Substitutions in a minibinder against a MazG-like protein

The target was an NTP pyrophosphohydrolase MazG-like domain-containing protein.

Target sequence: MNKLSNLCHTVAVEKGFWDKERNIGEALMLIVTELSEAMEAHRVQDHENFKEELADTFIRLFDLCGGLKIDIEEEIEKKANKNKARPYKHGKIC

Starting binder sequence: GDDDKDFSKKEIIEALEELIKALNAFIEELEEDIKELEKKAKKSDDKDEKKKIKEIIEILETAAELLEAMADALKAILEAVKKKNKG

Computed backbone of the complex, before any changes:
């Protein structure tokens, strides 16, 4: 049930993989934290806080990608282009 | 007593995979909520209510698109972690 969520938290807190793995674990913990807060904001219909927490989640993701030298803008652009190729996707169906 | 688990790169990979799975599940939940809100907006004769619902739908649609991009980025991170094991 929540063992994998606990695993992500444990890895980040314990600093189990040193230099690079610590950075990944720390960044994952921050992403999980902000995402959890966004999910809770959605549950209580706090749409303004939902937007803020989601933005924070992305900031944490960008920091992780910067540390790993991953071009996050290219990955987001690839996803946006997929959505453009489905022009009727405004209402989004799974 | 209880051993602190020595987390391997394999276990971090599994955690990334489960986070991506949980993220996709949340996206699906948002999409379902959007569909319900669209139905409510169509049924409503209250112009103020329709406007409020439409604003919420826009927020959730934007969030779902961003979360999909986040899932793709996490997949890229997952591949980067796997590459380092390969080298």
């Amino acid at each position: 049930m929540n063992k994998l969520s606990n695993l992500c938290h444990t890895v980040a807190v314990e600093k189990g993989f040193w230099d690079k793995e610590r950075n990944i674990g720390e960044a994952l913990m921050l992403i999980v934290t902000e995402l959890s807060e966004a999910m809770e904001a959605h549950r209580v219909q706090d749409h303004e806080n939902f937007k803020e927490e989601l933005a924070d989640t992305f900031i944490r993701l960008f920091d992780l990608c910067g540390g790993l030298k991953i071009d996050i803008e290219e990955e987001i652009e690839k996803k946006a282009n997929k959505n453009k190729a489905r022009p009727y996707k405004h209402g989004k169906i799974c | 007593g209880d051993d602190d688990k020595d987390f391997s790169k394999k276990e971090i990979i599994e955690a990334l995979e489960e986070l991506i799975k949980a993220l996709n599940a949340f996206i699906e939940e948002l999409e379902e909520d959007i569909k319900e809100l669209e139905k409510k907006a169509k049924k409503s004769d209250d112009k103020d209510e329709k406007k409020k619902i439409k604003e919420i739908i826009e927020i959730l649609e934007t969030a779902a698109e961003l979360l999909e991009a986040m899932a793709d980025a996490l997949k890229a991170i997952l591949e980067a972690v796997k590459k380092k094991n390969k080298g």

Every structure and effect reported here comes from computer prediction, not from measurement.

1. The first variant combined K5G, in a binder loop, with A15I, in the binder's first helix. Neither Lys5 nor Ala15 had a consistent partner on the target. Predicted binding was stronger, and this became the running best. Ile15 rested against target Leu28, while Gly5 stayed free. The binder also shifted, and its Asp6 formed a salt bridge with target Arg22. The larger hydrophobic side chain plausibly covered surface that alanine could not reach, although the two substitutions were not tested separately.

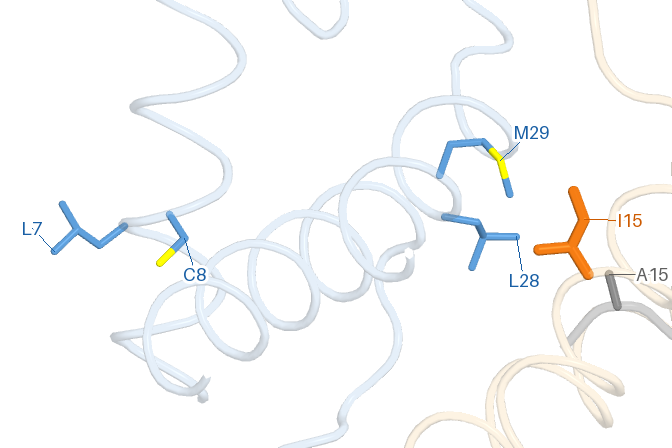
A15I near target Leu7, Cys8, Leu28 and Met29, with the old side chain in gray, the new one in orange and target residues in blue. The close-ups each come from a single predicted structure, whose polar contacts are dashed; the text follows the consensus of the predictions, so the two can differ.

2. E68D and M70L both lay in the binder's second helix, where Glu68 grazed target Lys79 and Met70 lay against target Thr57, Phe58 and Leu61. The calculation disfavored the pair, and it was dropped. Asp68 made no regular contact. Leu70 kept Phe58 and Leu61 but missed Thr57, and binder Leu74 lost touch with target Leu61. A branched leucine may fit this surface less well than the longer, flexible methionine.

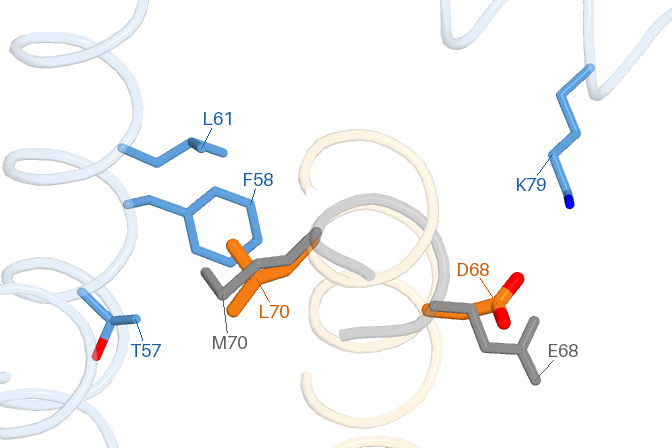
M70L and E68D with target Thr57, Phe58, Leu61 and Lys79.

3. Also in the second helix, L66I changed a leucine that touched target Phe58, and A76E changed an alanine with no lasting contact. The modelled interaction got weaker, so the running best stood. Ile66 reached target Leu54 as well as Phe58, but Glu76 sat against target Glu75. Repulsion between the two carboxylates may have outweighed any extra packing.

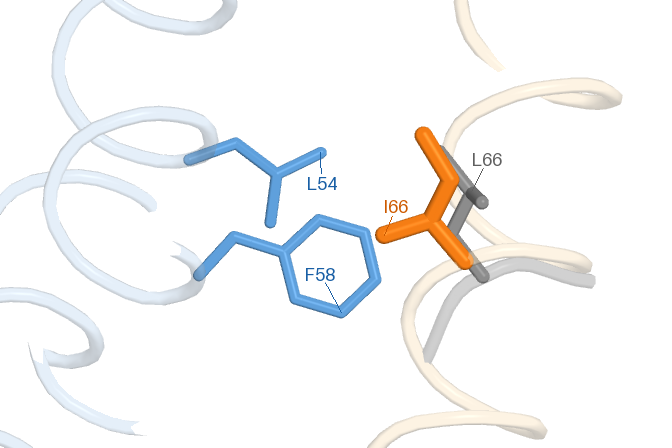
L66I beside target Leu54 and Phe58.

4. I15V and L19Y altered the first helix, where Ile15 met target Leu28 and Leu19 met target Ile31 and Val32. The result was a large predicted loss, and neither was kept. Val15 fell short of Leu28, and Tyr19 retained only Val32. Salt bridges from binder Asp6 to target Arg22 and from binder Asp72 to target Lys79 also disappeared. Shortening one side chain while placing a bulky ring a turn away probably spoiled the fit along this aliphatic stretch.

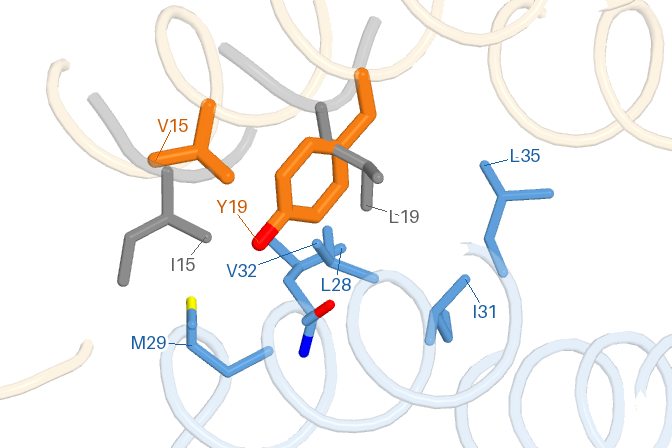
L19Y and I15V with target Leu28, Met29, Ile31, Val32 and Leu35.

5. F26Q and L67Q put a glutamine in each helix. Binder Phe26 had nestled among target Met39, His42 and Phe50, and binder Leu67 against target Leu54. Predicted binding was far weaker, and the variant was discarded. The binder could not be placed reliably, so no new contacts could be read. Burying polar amides where hydrocarbon had been is generally costly, which may explain the result.

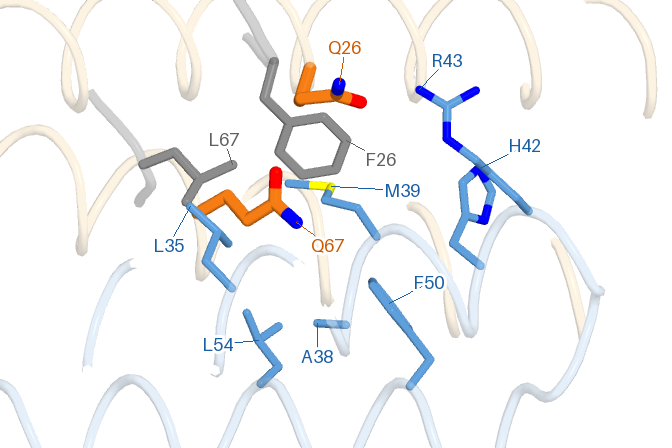
F26Q and L67Q with target residues including Met39, His42, Phe50 and Leu54.

6. D33Q and L60T changed two neighbors of target His42. Asp33, in the first helix, touched it and hydrogen-bonded to it, while Leu60 leaned on it from the second. This variant was strongly disfavored by the calculation and set aside. Gln33 preserved the hydrogen bond without the packing, Thr60 had no stable contact, and binder Asp6 parted from target Arg22. A hydrogen bond alone apparently could not replace close packing around the histidine.

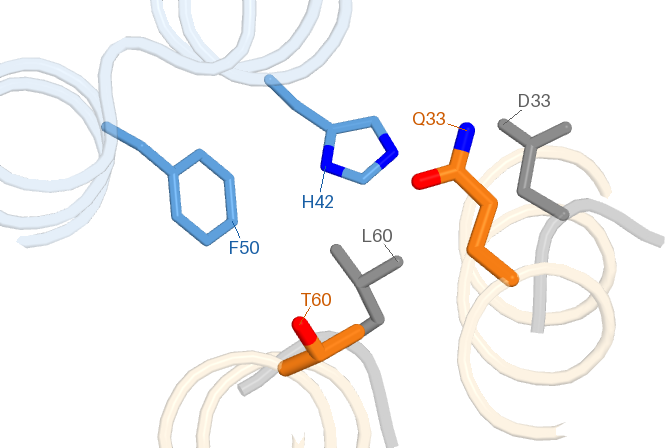
D33Q and L60T beside target His42 and Phe50.

7. Next came I56M and A76S in the second helix. Ile56 touched target His47, whereas Ala76 had no regular partner. The variant was expected to be a weaker binder and was not retained. Met56 still met His47, and Ser76 only brushed target Glu75 and Lys79. Binder Ile77 lost target Leu64, and binder Asp6 lost its salt bridge, so small changes in seating may have mattered more than the substituted residues' own contacts.

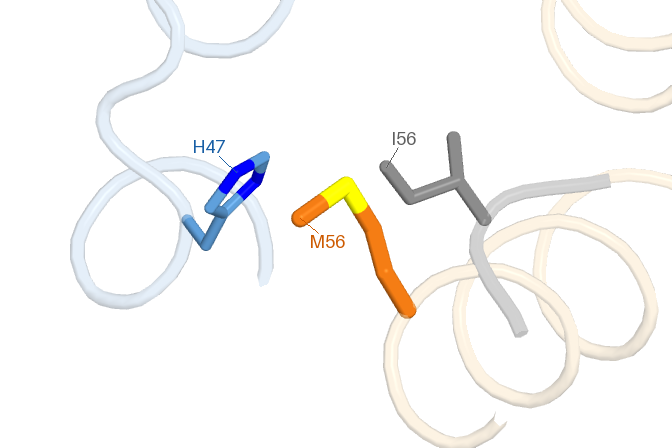
I56M next to target His47.

8. E29P replaced a first-helix glutamate that skimmed target His42, and E65I replaced a second-helix glutamate hydrogen-bonded to target Asn83. A predicted loss followed, leaving the running best unchanged. Pro29 still skimmed His42, but Ile65 found no partner. Binder Phe26 gained target Leu35, while binder Asp33 stopped packing against His42 and binder Asp6 left target Arg22. Both the missing hydrogen bond and proline's tendency to disrupt helices could have contributed.

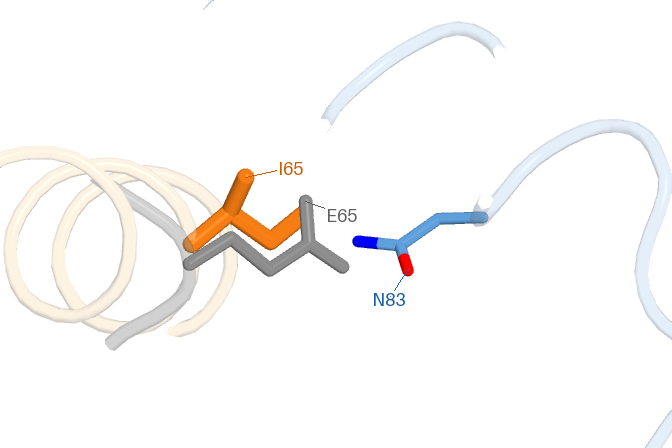
E65I next to target Asn83.

9. I12W and M70V changed Ile12, which met target Ile24 from the first helix, and Met70, which spanned target Thr57, Phe58 and Leu61 from the second. The modelled interaction got much weaker, and both were dropped. No trustworthy arrangement of the complex emerged, so contacts offered no explanation. Tryptophan may have been too bulky for its site, or valine too short to stand in for methionine.

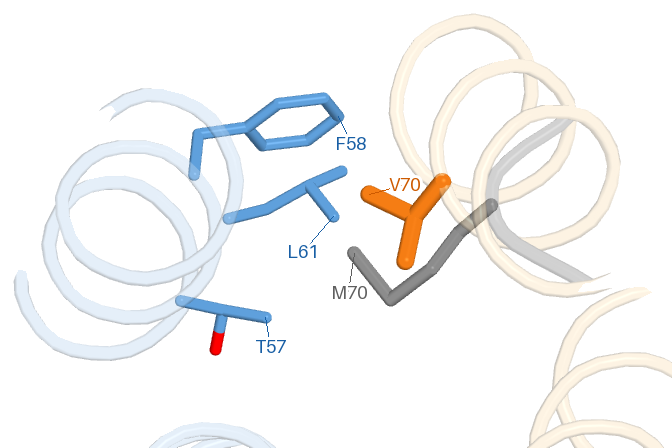
M70V with target Thr57, Phe58 and Leu61.

10. L60Y and A80Y placed two tyrosines in the second helix. Leu60 had rested on target His42, and Ala80 had scarcely reached target Ile70. The calculation favored this variant, which became the running best. Tyr60 contacted target His42, His47 and Phe50 and hydrogen-bonded to His47, while Tyr80 covered target Leu68 and Ile70. Binder Glu29 and Ile77 gained packing against target His42 and Cys65, respectively, although binder Asp6 lost its salt bridge and binder Asp33 its packing. The rings probably filled unused space at two separate sites, but their individual shares are unknown.

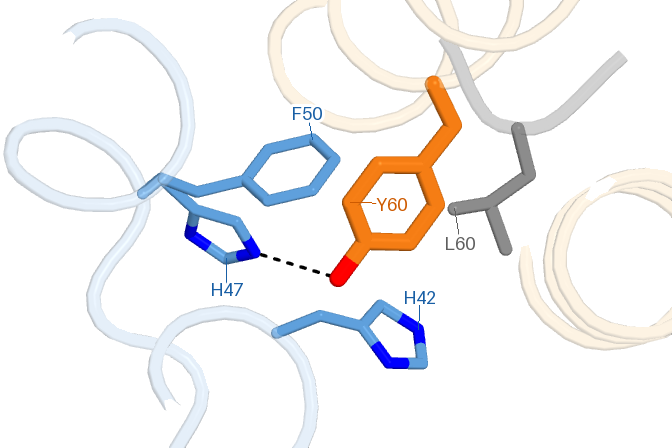
L60Y among target His42, His47 and Phe50.

11. L16V shortened a first-helix residue lying on target Leu28, and E68D shortened a second-helix residue that now had no consistent contact. Predicted binding was essentially unchanged, and the running best was kept. Val16 still reached Leu28, and Asp68 remained free. Both positions seemed tolerant of trimming, which suggests that M70L was the more likely cause of the predicted loss in variant 2.

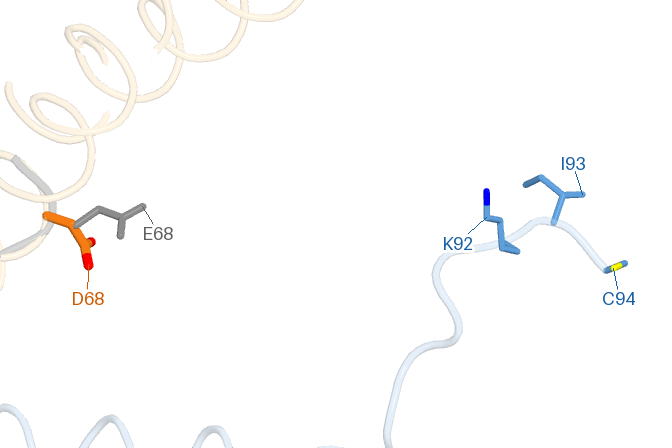
E68D with target Lys92, Ile93 and Cys94.

12. L23Q and A63L affected the middle of each helix, where Leu23 touched target Leu35 and Ala63 touched target Phe50. The variant was expected to be a far weaker binder and went no further. Its position on the target was too uncertain to assign contacts. Glutamine may have brought polarity into a hydrophobic patch, and leucine may have crowded a space suited to a methyl group.

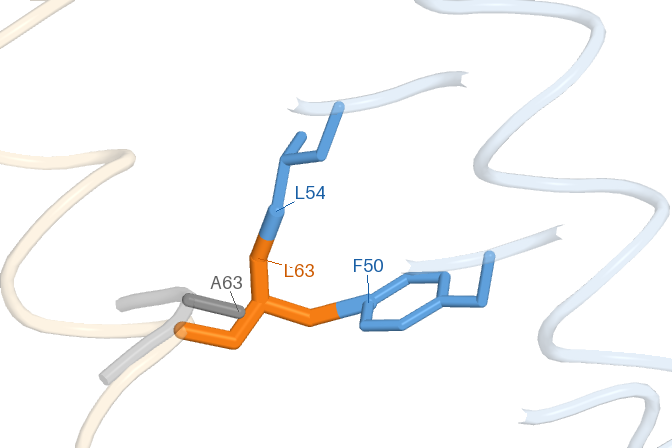
A63L beside target Phe50 and Leu54.

13. F7E was paired with M70V. Phe7, in a binder loop, lay across target Gly25, Glu26 and Met29, and Met70 now contacted target Leu54, Thr57, Phe58 and Leu61. The predicted loss was large, and the pair was rejected. Glu7 held no contact, and Val70 kept only Phe58 and Leu61. Binder Asp72 gained target Lys79, but binder Leu74 lost target Leu61. Reduced hydrophobic coverage at both sites was the likely cause. All three variants replacing Met70 had been disfavored, though each carried a second substitution.

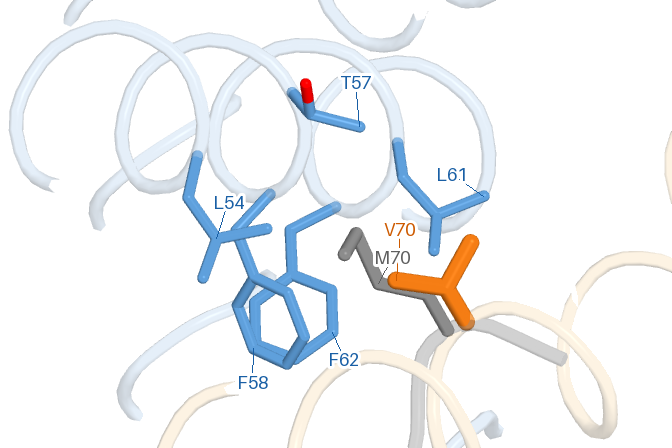
M70V with target Leu54, Thr57, Phe58, Leu61 and Phe62.

14. In the first helix, F26K replaced the ring set among target Met39, His42 and Phe50, while E31D changed a glutamate with no lasting contact. Predicted binding was weaker, so neither was adopted. Lys26 touched Met39 and hydrogen-bonded to His42, but both it and binder Ile59 were now out of contact with Phe50. Asp31 stayed free. Lysine's long chain seemed to replace only part of the ring's packing.

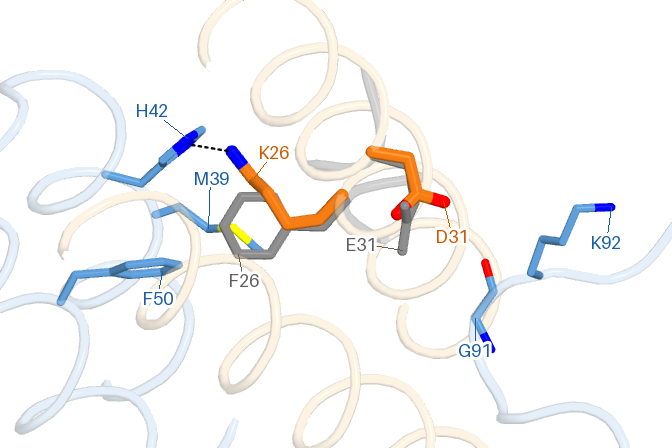
F26K and E31D with target Met39, His42, Phe50, Gly91 and Lys92.

15. E68K and A73R added positive charge to the second helix. Glu68 had no regular partner, while Ala73 sat against target Leu61 and Ile72. The calculation heavily disfavored the variant, and the running best stood. Lys68 remained free, and Arg73 touched target Phe62 and Cys65 in addition to the alanine's partners. Those extra contacts probably came at the cost of forcing a large, charged group into a nonpolar site.

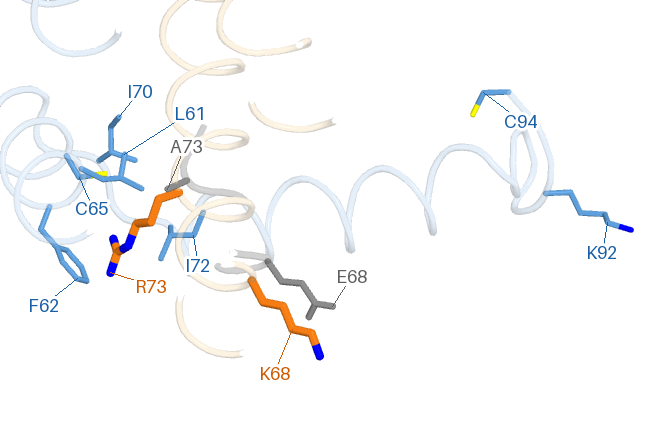
A73R and E68K with target residues including Leu61, Phe62, Cys65, Ile72 and Lys92.

16. E29T changed a first-helix glutamate resting on target His42, and D72I changed a second-helix aspartate that only grazed target Lys79. The modelled interaction got stronger, making this the running best. Thr29 made only light contact with His42, whereas binder Ile72 lay against target Glu75, Ile76 and Lys79. It plausibly covered both the target isoleucine and the hydrocarbon stems of the charged residues, while removing a negative charge near Glu75. A contribution from E29T could not be excluded.

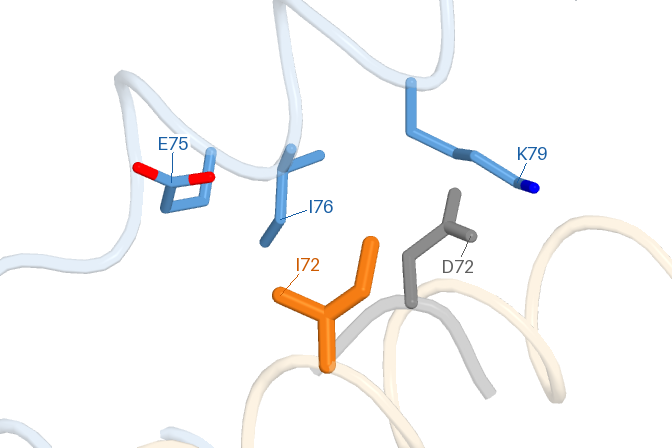
D72I among target Glu75, Ile76 and Lys79.

17. L16F and F26I changed the shapes of two first-helix residues: Leu16, on target Leu28, and Phe26, on target Met39, His42 and Phe50. Predicted binding was much weaker, and the variant was dropped. Phe16 added target Ile24, and binder Ala76 met target Glu75. Ile26 touched target Leu35 and Met39 but neither His42 nor Phe50. Losing those aromatic partners is a plausible cause, consistent with the other Phe26 replacements, although Phe16 might also have caused crowding.

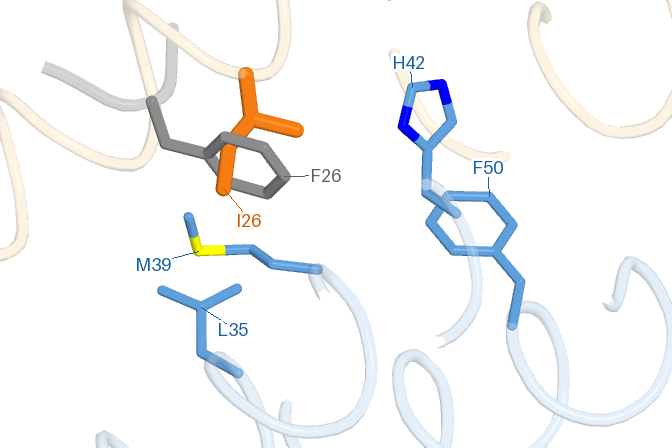
F26I with target Leu35, Met39, His42 and Phe50.

18. L16T altered the same leucine on target Leu28, and K51A removed a second-helix lysine with no stable contact. The calculation showed no clear preference, so the running best remained. Thr16 merely brushed Leu28, Ala51 stayed free, and binder Leu19 picked up target Ile31. Position 16 apparently contributed little, or neighboring packing made up the difference.

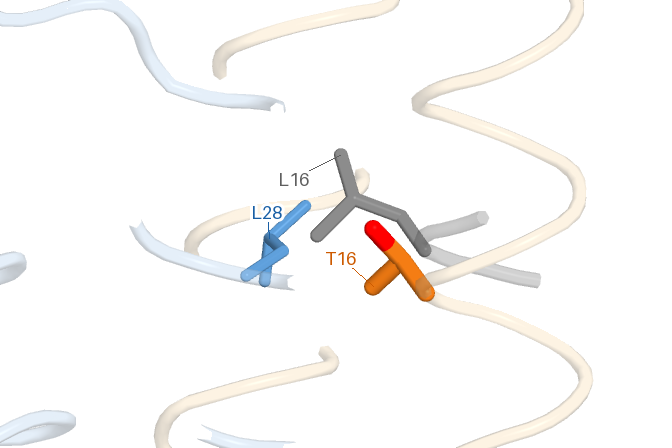
L16T next to target Leu28.

19. D6G changed a loop aspartate that by now had no consistent partner, and L66M changed a second-helix leucine touching target Phe58. The modelled interaction stayed about the same, and neither was carried forward. Gly6 was free, Met66 reached target Leu54 and Phe58, and binder Phe7 regained target Glu26. As with isoleucine at position 66, reaching Leu54 came with no predicted gain, perhaps because other binder residues already covered it.

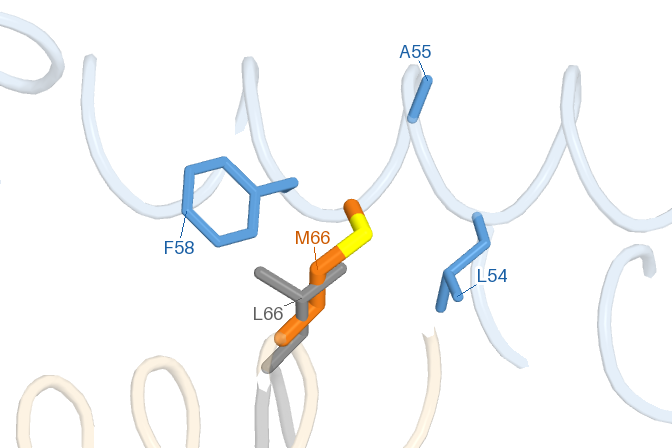
L66M with target Leu54, Ala55 and Phe58.

The best design overall was variant 16, carrying K5G, A15I, E29T, L60Y, D72I and A80Y. It was expected to be a much stronger binder than the starting design, and its interface was modelled with confidence.

Final binder sequence: GDDDGDFSKKEIIEILEELIKALNAFIETLEEDIKELEKKAKKSDDKDEKKKIKEIIEIYETAAELLEAMAIALKAILEYVKKKNKG

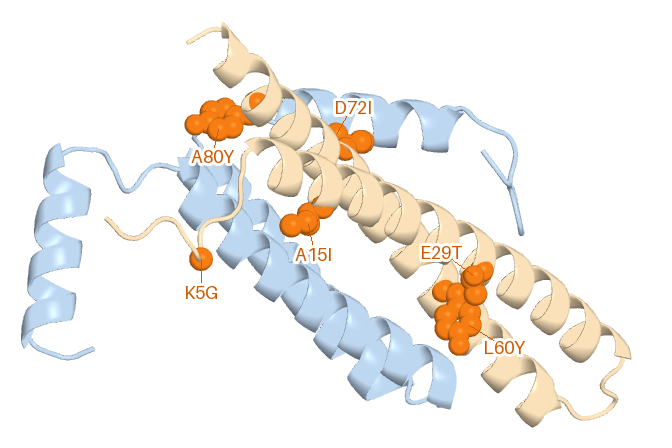
The whole final complex, with the target in pale blue, the binder in pale orange and side chains that differ from the start as orange spheres.

For this target, the predictions favor two helices presenting a long hydrophobic face, though the paired substitutions leave individual preferences as inferences. Binder Phe7 in the loop and Ile12, Ile15, Leu19 and Leu23 in the first helix covered the target from Ile24 to Leu35. Around target His42, His47 and Phe50, the favored arrangement had aromatic rings at binder positions 26 and 60, with hydrogen bonds from binder Asp33 and Tyr60.

Along the second helix, the predictions favor a flexible methionine at 70 against target Leu54, Thr57, Phe58 and Leu61, supported by aliphatic residues at binder positions 66, 67, 74 and 77. They also favor small alanines at 63 and 73, isoleucine at 72 facing target Ile76, and tyrosine at 80 over target Leu68 and Ile70. Binder positions 6, 16, 51, 66 and 68 each tolerated some change.

The changes to avoid, by these calculations, are polar or charged side chains at binder positions 7, 23, 26, 67 and 73, added bulk at 12, 19, 63 and 73, and shorter branched residues at 26, 60 and 70. A proline within the first helix and an acid facing target Glu75 also accompanied predicted losses. Added contacts appeared most useful where the new side chain suited both the space and the polarity of its site.